The target is a DUF3630 domain-containing protein from Gammaproteobacteria, and the sequence used may be one domain of it: MAEKALFHQVHMKNGHKSWWDVVPAQSAKHAAACFQNNDIAVINVDCLGWCLVELAWDGNNVVFRANTDVCDCYFEPGVLGYDFLMNYFQVAVGEIMESVRESYDY

The binder is an antibody Fv, a VH and a VL domain, each numbered sequentially along its own chain. The starting design, VH then VL: VH: QVQLVQSGAEVKKTGSSVKVSCKASGYNFNMLLIHWVRQAPGQALEWMGHFFIGLEIKKYNDKFKGRVTLTVDRSMSTAYMELSSLRSEDTAMYYCKTLVNLSSYWGQGTMVTVSS VL: DIVMTQSPDSLAVSLGERATINCKSSQSHLDDFLSRLFLTWYQQKPGQPPKLLIYWASKRASGVPDRFSGSGSGTDFTLTISSLQAEDVAVYYCQNFQDSRLTFGQGTKVEIK

A model of the two together, with the target as the first chain:
């Protein structure tokens, strides 16, 4: 099962160290909020657009794979963004299936 | 640690409204899907609706259509459920709940008592 | 709308014996994997919010004893308590999240015979 979700590349620094990570979120502001704290400064957020996310079974858990312009991303329980994708997938799949059933009632 | 803390018990008259708050902490509020569930004394659990905060998607149980309003205050990490046109059968314990890292978290419950 | 029906409504079981609770959905248009994804079991004791027992139809939540197990797919699901303990006296609910709607069964009260 696959759906599209909105992804962001968040650029951060902590003192002299800098790095980036990819997170699903509704906006750049919300993506930044996933990381911003007293020790981490968000330098920039690049919107990666709507990317295809696949739901998969790894033998023990439901996991997500996403192909973005900057990486192939893997989300397992405890990884930042996993709960967002789990909730999104359950909500998105549910809305699609309800729409199909209502069509058949005609 | 993830925690949902709800507002206190309410005693309301028939025809009025109640607004229950649910403050979330210990997780990114914008990533949550918050469900509202009620339980009348001695009765089964009943889903009222949900708010997927990350995408601002709301869904309501059709049974409550027109009487339930779900809102959030992102700055306070707080979700709200307002039930209007209260009747005696709305007397129940009201819960907010969410799922984080495959664990279910429930607020402590808010007892709403509706009398004429 | 999907209706979740549990059977029986109440169940009396001797200590150490097996308790079996069934949950049936009125319909499902999902494959077996997706049907399990949306199915959850809760335990509720008086004066407490529900406690998560089983998610994805068969996965035990953290801290849930091995005597609890879940099975099923499609429209038919089962919660089994292999050896009932005194602390297992509670009301048990199945929950379905199909079609973006959270639907609970009516509950099954489990008592010591």
């Amino acid at each position: 099962m696959a759906e599209k979700a909105l992804f962001h590349q968040v650029h951060m620094k902590n003192g002299h160290k800098s790095w980036w990570d990819v997170v699903p979120a509704q906006s750049a502001k919300h993506a930044a909020a996933c990381f911003q704290n007293n020790d981490i400064a968000v330098i920039n957020v690049d919107c990666l657009g709507w990317c295809l996310v696949e739901l998969a079974w790894d033998g023990n858990n439901v996991v997500f794979r996403a192909n973005t312009d900057v990486c192939d991303c893997y989300f397992e329980p405890g990884v930042l963004g996993y709960d967002f994708l789990m909730n999104y997938f359950q909500v998105a799949v549910g809305e699609i299936m309800e729409s199909v059933r209502e069509s058949y009632d005609y | 640690q993830v925690q949902l803390v709800q507002s206190g018990a309410e005693v309301k008259k028939t025809g009025s409204s109640v607004k229950v708050s649910c403050k979330a902490s210990g997780y990114n509020f914008n990533m949550l899907l918050i469900h509202w569930v009620r339980q009348a004394p001695g009765q089964a659990l009943e889903w009222m609706g949900h708010f997927f905060i990350g995408l601002e998607i709301k869904k309501y149980n059709d049974k409550f259509k027109g009487r339930v309003t779900l809102t959030v205050d992102r700055s306070m990490s707080t979700a709200y459920m307002e039930l209007s046109s209260l009747r005696s059968e709305d007397t129940a314990m009201y819960y907010c709940k969410t799922l984080v890292n495959l664990s279910s978290y429930w607020g402590q419950g808010t007892m709403v008592t509706v009398s004429s | 709308d999907i209706v979740m029906t549990q059977s029986p409504d109440s169940l009396a079981v001797s200590l150490g014996e097996r308790a079996t609770i069934n949950c049936k959905s009125s319909q499902s248009h999902l494959d077996d994997f997706l049907s399990r994804l949306f199915l959850t079991w809760y335990q509720q004791k008086p004066g407490q919010p529900p406690k998560l027992l089983i998610y994805w139809a068969s996965k035990r939540a953290s801290g849930v004893p091995d005597r609890f197990s879940g099975s099923g797919s499609g429209t038919d699901f089962t919660l089994t308590i292999s050896s009932l303990q005194a602390e297992d006296v509670a009301v048990y609910y199945c929950q379905n999240f199909q079609d973006s709607r959270l639907t609970f069964g009516q509950g099954t009260k489990v008592e010591i015979k």

Every structure and every binding outcome described here is computed from modelled complexes of target and binder, not measured in a laboratory.

The first design carries VL W56S, in CDR-L2. Predicted binding is strongly reduced, so the template stays as it is. In the template, W56 is a broad aromatic surface lying against W57, N61, V62 and M86 of the target, a mostly nonpolar patch with one polar neighbor. Serine is small and polar, and the model no longer settles on a reliable placement for it. The likely reason is the loss of a large hydrophobic side chain that the patch had been covering, with nothing of similar size to replace it.

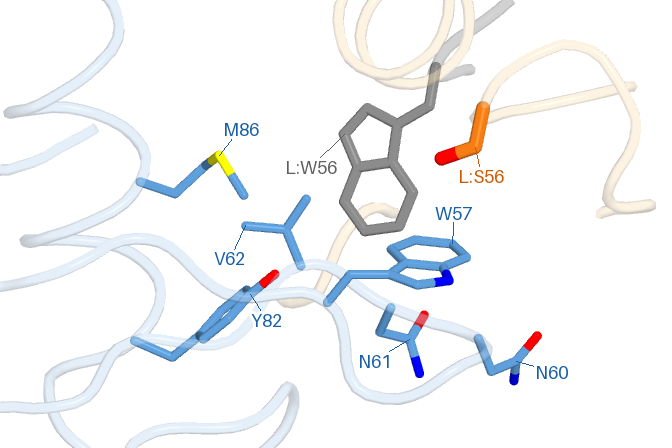
VL W56S, old side chain in gray and new one in orange, with target residues W57, N60, N61, V62, Y82 and M86 in blue. Here and below, any dashes link polar atoms that lie close in one sampled model; the text counts only contacts that most of the models share.

Next comes VH Y27W, in CDR-H1. Predicted binding is reduced, and Y27 is kept. The tyrosine rests against D83, a target helix residue, and its side chain also forms an H-bond with it. Tryptophan is aromatic too, but it is bulkier and has no hydroxyl. In the model it makes only marginal contact with D83, and the H-bond is gone. Losing a polar partner for a charged aspartate probably accounts for much of the drop; being aromatic is not enough here.

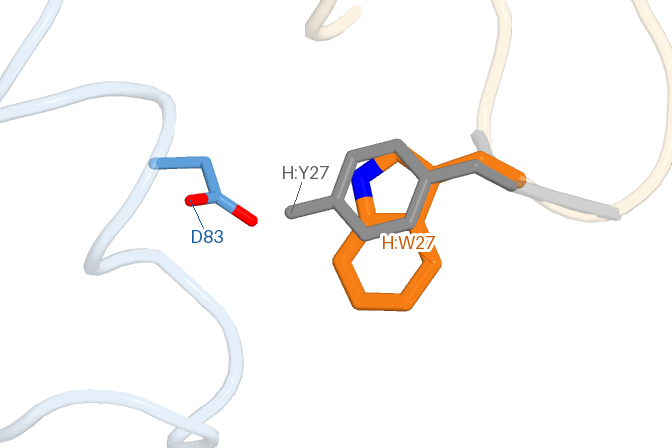
VH Y27W beside target residue D83.

The third design tests VL L30M, in CDR-L1. Predicted binding is unchanged, so the mutation is not carried forward. Leucine sits against M97 on a target helix, and methionine takes up the same contact. VL L34 also moves into contact with the target's M1, without any visible benefit to the prediction. Both side chains are nonpolar and of similar size, which plausibly explains why M97 accepts either.

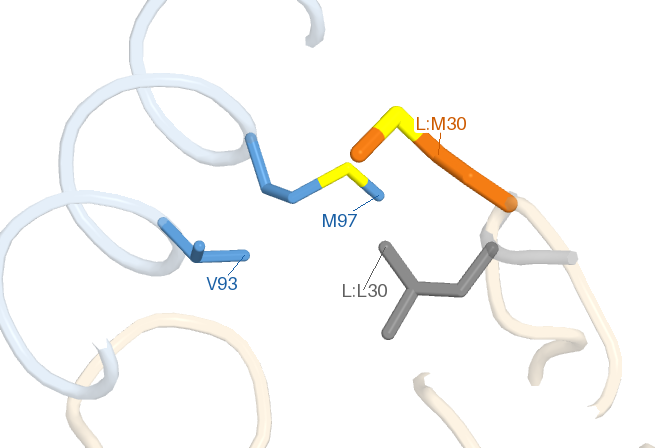
VL L30M with target residues V93 and M97.

VH N28V is a change in CDR-H1. Predicted binding is improved, and V28 joins the template. Position 28 lies against C34, in a target helix, both before and after the mutation, so what changes is the character of the contact rather than its location. Asparagine brings a polar amide to this spot, and no H-bond to the target is seen for it; valine offers a compact nonpolar surface, which is probably the better match. Nearby, VH M31 also picks up contacts with L80 and G81 of the target. VL L34 touches M1 again, but the same contact came with no gain in the previous design, so it is a weak candidate for the cause.

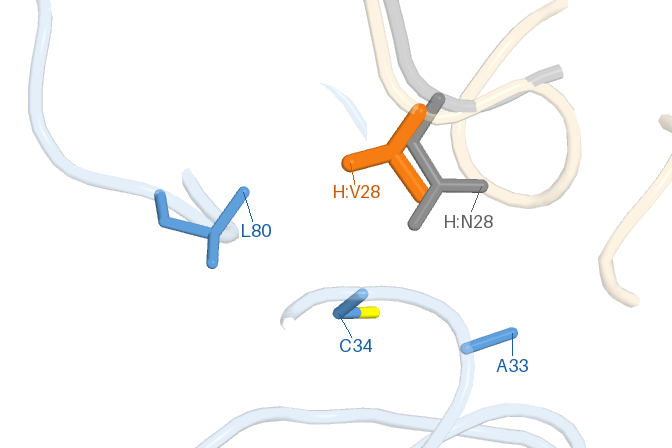
VH N28V with target residues A33, C34 and L80.

The following design returns to CDR-L2 with VL W56G. Predicted binding is reduced, and W56 remains in place. Glycine has no side chain, so the contacts with W57, N61, V62 and M86 all disappear. The surroundings shift as well: VL K59 loses its H-bond to the side chain of N60 and VL F38 lets go of V93, while VH L33 gains V91, VL L37 gains V62, and the side chain of VL S100 forms an H-bond to the backbone of V91. These gains do not make up for the loss. As with serine, the simplest reading is that the patch needs a large hydrophobic side chain over it. Serine is predicted to fare worse than glycine, and the contacts do not explain that difference.

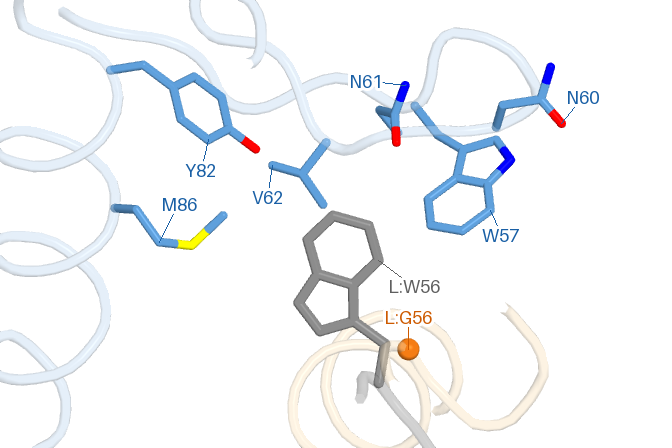
VL W56G with target residues W57, N60, N61, V62, Y82 and M86.

VH M31Y, again in CDR-H1, is predicted to be advantageous, and Y31 is carried forward. The methionine already lies among C34, L80, G81 and F84, while its backbone forms an H-bond with N87. Tyrosine keeps all of this. It also reaches P24, touching the residue and forming a side-chain H-bond to its backbone. A likely explanation is that tyrosine combines two useful features: an aromatic ring that suits a largely nonpolar pocket, and a hydroxyl that finds a polar partner at the edge.

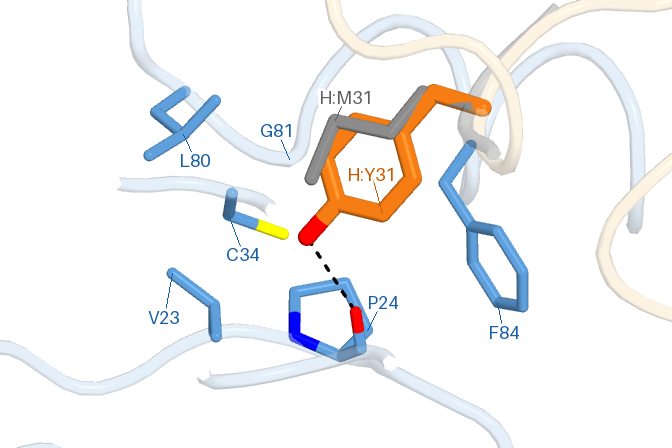
VH M31Y with target residues V23, P24, C34, L80, G81 and F84.

In CDR-H2, VH F52Y adds a hydroxyl to a phenylalanine. Predicted binding is reduced, and F52 stays. The phenylalanine nestles against F84, N87 and Y88 on a target helix. Tyrosine still touches N87 and Y88, and its side chain gains H-bonds to the backbone of F84 and Y88, yet its contact with the F84 side chain is lost. Elsewhere, VH E56 picks up Q26, and VH Y31 loses its contact with P24. On paper the new H-bonds look attractive, but they do not pay for the change, perhaps because a polar hydroxyl is poorly suited to a spot that phenylalanine fills with purely nonpolar surface.

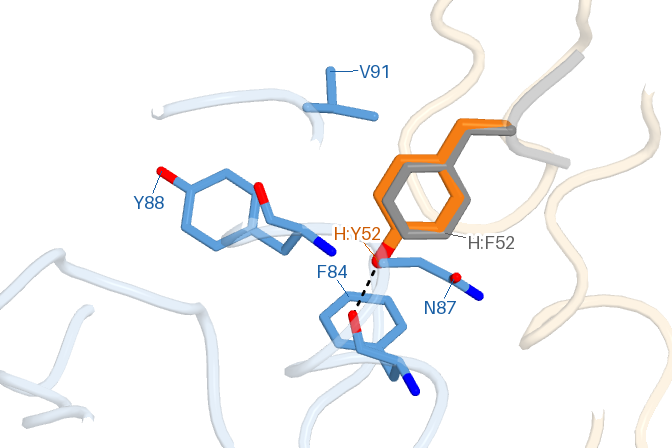
VH F52Y with target residues F84, N87, Y88 and V91.

VH F52N puts a shorter, polar side chain at the same position. Predicted binding is strongly reduced, and the template is unchanged. The contacts of F52 with F84, N87 and Y88 cannot be traced in the new design, because the model finds no dependable arrangement for it. Asparagine gives up both the ring and the hydrophobic character, and that double loss fits the size of the drop.

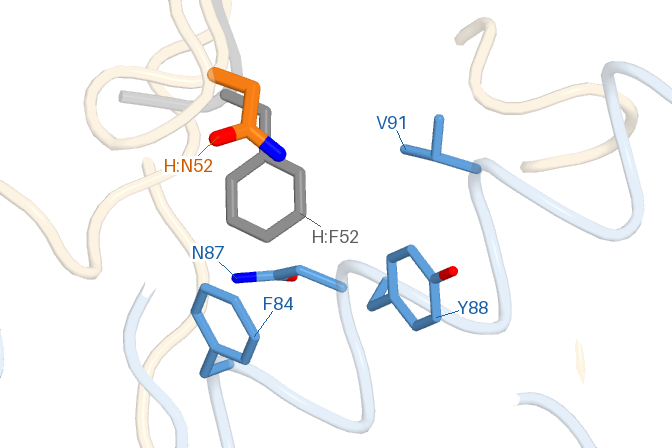
VH F52N, laid onto the pose of the earlier design, with target residues F84, N87, Y88 and V91.

VH V100I, in CDR-H3, adds a single carbon to a branched side chain. Predicted binding is unchanged, and V100 is retained. Valine only grazes D83 of the target, and isoleucine does the same. A little more hydrophobic bulk has no obvious use beside a charged aspartate, and with so slight a contact there is not much for it to disturb either.

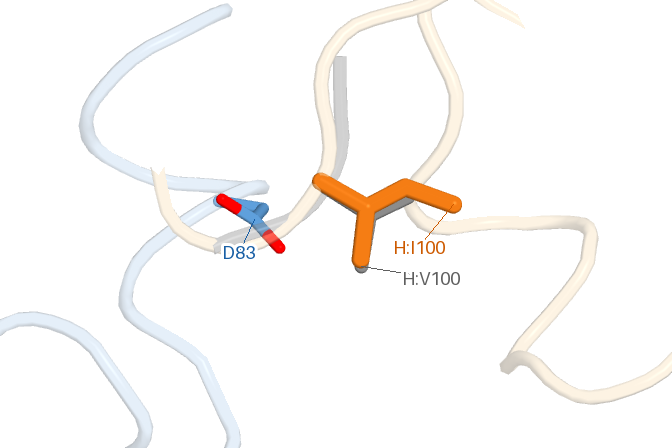
VH V100I with target residue D83.

VL K59V, in CDR-L2, replaces a long charged side chain with a short nonpolar one. It is predicted to be tolerated, with no gain, so K59 stays. The lysine forms H-bonds with N60, in a target loop, to both its backbone and its side chain. Valine makes no lasting contact with the target. That these H-bonds can vanish without a predicted penalty suggests they contribute little, possibly because a flexible lysine at a polar loop gains little by being held there.

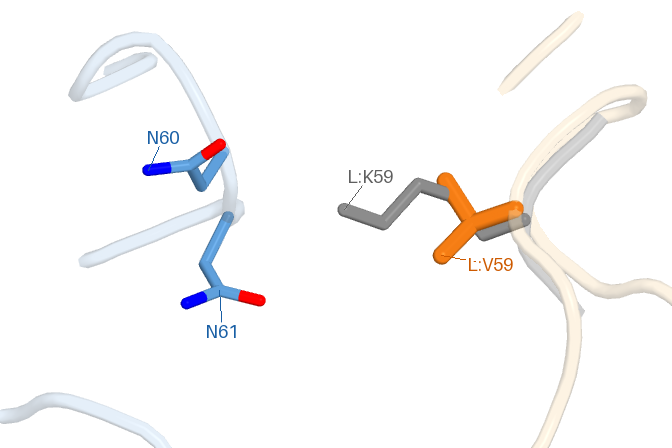
VL K59V with target residues N60 and N61.

VH F52V goes back to CDR-H2 with a side chain that is nonpolar but small. Predicted binding is reduced, and F52 is kept once more. Valine only skims N87 and V91, and contact with F84 and Y88 is lost. VH I57 also comes away from V91 and VL L37 from M86, while VH E56 gains H30. Valine keeps the hydrophobic character but not the size, so the likely problem is that it is too small to fill the space phenylalanine occupies.

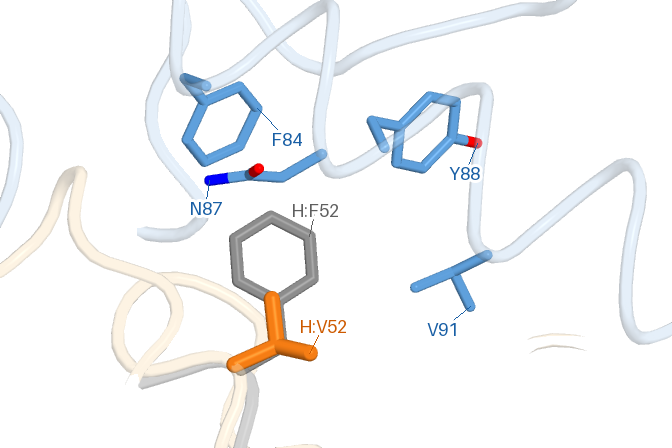
VH F52V with target residues F84, N87, Y88 and V91.

VH G54D, also in CDR-H2, gives a side chain to a position that had none. Predicted binding is improved, and D54 enters the template. The glycine comes only loosely near Q26 and H30. Aspartate settles among A25, Q26, H30 and F84, and its side chain forms H-bonds to the backbone of Q26 and to H30; the backbone at position 54 also forms an H-bond with H30. VH N30 gives up its own contact with H30 in the process. The gain probably comes from placing a compact, negatively charged group where the target offers polar partners.

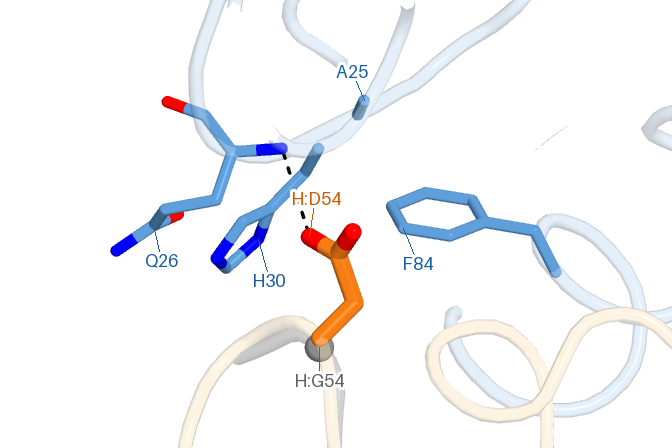
VH G54D with target residues A25, Q26, H30 and F84.

VL L34I, in CDR-L1, swaps one branched nonpolar side chain for another. Predicted binding is unchanged, and L34 stays. Both residues rest against M1, at the start of the target chain. Around them, VL F33 loses L55, while VL L37 trades M86 for V62 and gains a backbone H-bond to Q90. Leucine and isoleucine are alike in size and polarity, which fits the flat result.

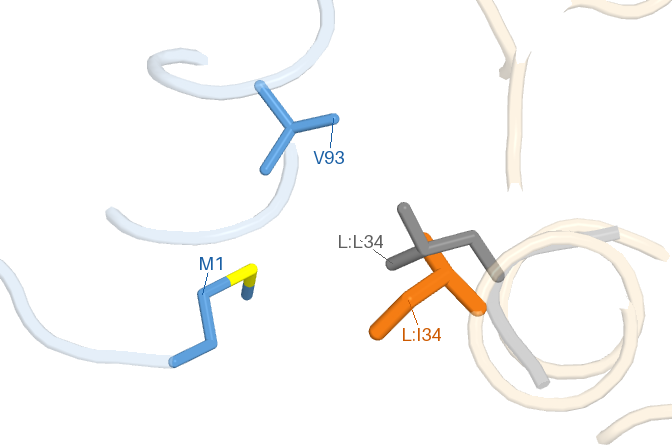
VL L34I with target residues M1 and V93.

VL F97H, in CDR-L3, replaces a phenylalanine with a smaller, more polar ring. Predicted binding is strongly reduced, and F97 is kept. The phenylalanine lies against Q90 on a target helix; with histidine, the model yields no trustworthy position to compare. One contact with a polar residue hardly explains so large a drop. F97 may matter for reasons that its target contacts do not show.

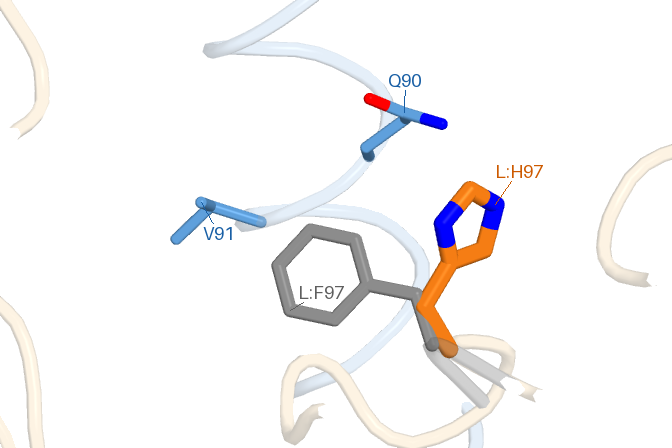
VL F97H, laid onto the pose of the earlier design, with target residues Q90 and V91.

VL K59H gives position 59 in CDR-L2 a ring that can still form H-bonds. Predicted binding is unchanged, so lysine remains. Histidine keeps an H-bond to the backbone of N60, loses the one to its side chain, and gains contact with W57. Since valine is also tolerated here with no contact at all, this position seems to have little influence on the prediction, whatever the side chain does.

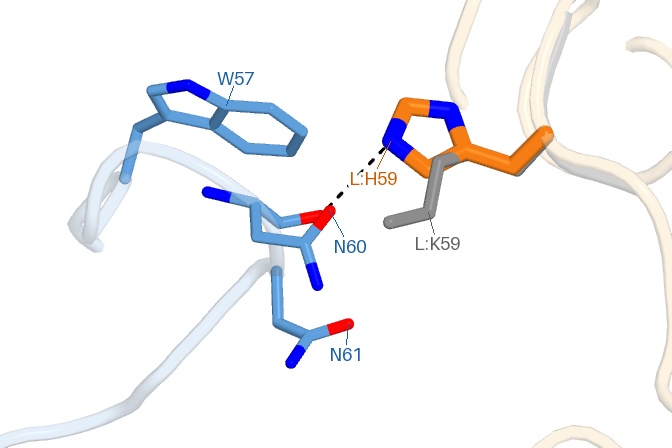
VL K59H with target residues W57, N60 and N61.

VL F38L, in CDR-L1, trades an aromatic side chain for a smaller nonpolar one. It is predicted to be tolerated but brings no improvement, so F38 stays. The phenylalanine touches Q90 and V93, whereas leucine holds no steady contact with the target. VL L37 gains V62, which may offset some of the loss, though the contacts do not settle the matter.

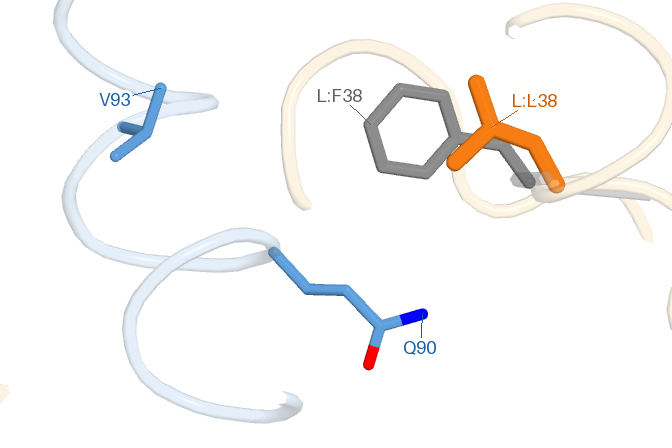
VL F38L with target residues Q90 and V93.

The best design overall is therefore the starting Fv with VH N28V + M31Y + G54D, and its predicted binding is far better than that of the start. Its sequence, VH then VL: VH: QVQLVQSGAEVKKTGSSVKVSCKASGYVFNYLLIHWVRQAPGQALEWMGHFFIDLEIKKYNDKFKGRVTLTVDRSMSTAYMELSSLRSEDTAMYYCKTLVNLSSYWGQGTMVTVSS VL: DIVMTQSPDSLAVSLGERATINCKSSQSHLDDFLSRLFLTWYQQKPGQPPKLLIYWASKRASGVPDRFSGSGSGTDFTLTISSLQAEDVAVYYCQNFQDSRLTFGQGTKVEIK

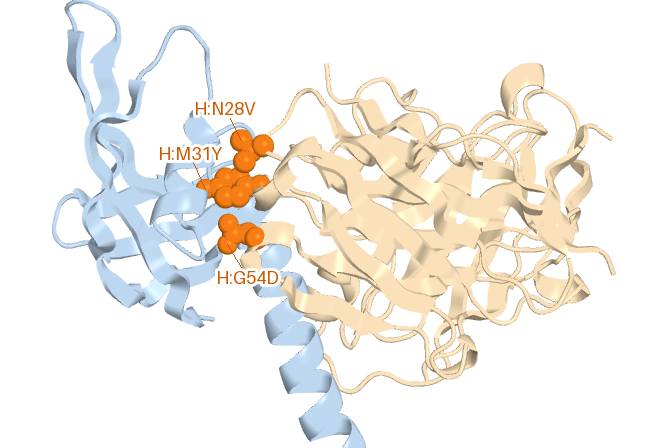
The whole final complex, with the target in pale blue, the binder in pale orange, and the side chains that differ from the start as orange spheres.

What the predictions favor for this target is a heavy chain that fills the nonpolar groove around C34, L80, F84 and Y88 and meets the polar groups at its rim. VH 52 calls for phenylalanine: a smaller side chain, a polar one, or even the added hydroxyl of tyrosine is predicted to cost binding. VH 31 favors tyrosine over methionine, and VH 28 favors valine over asparagine. VH 54 favors aspartate over glycine, beside Q26 and H30. VH 27 is better as tyrosine, which can form an H-bond with D83, than as tryptophan.

On the light chain, W56 should stay large and aromatic over W57, V62 and M86, since both small replacements are predicted to be damaging. F97 is also best left alone, although histidine is the only alternative tried and the reason is unclear. VL 30, 34, 38 and 59 and VH 100 tolerate the substitutions tested, so they offer room to adjust other properties, but little sign of a route to stronger predicted binding.

Charge pairing is a feature to preserve, though no mutation here tests it: VH K59 faces E95 and E98, VL R101 faces E98, and VL D99 faces R101 of the target. The main things to avoid are shrinking the large aromatic residues at VH 52 and VL 56, and assuming that an added H-bond will repay a lost hydrophobic contact. At VH 52, it is predicted not to.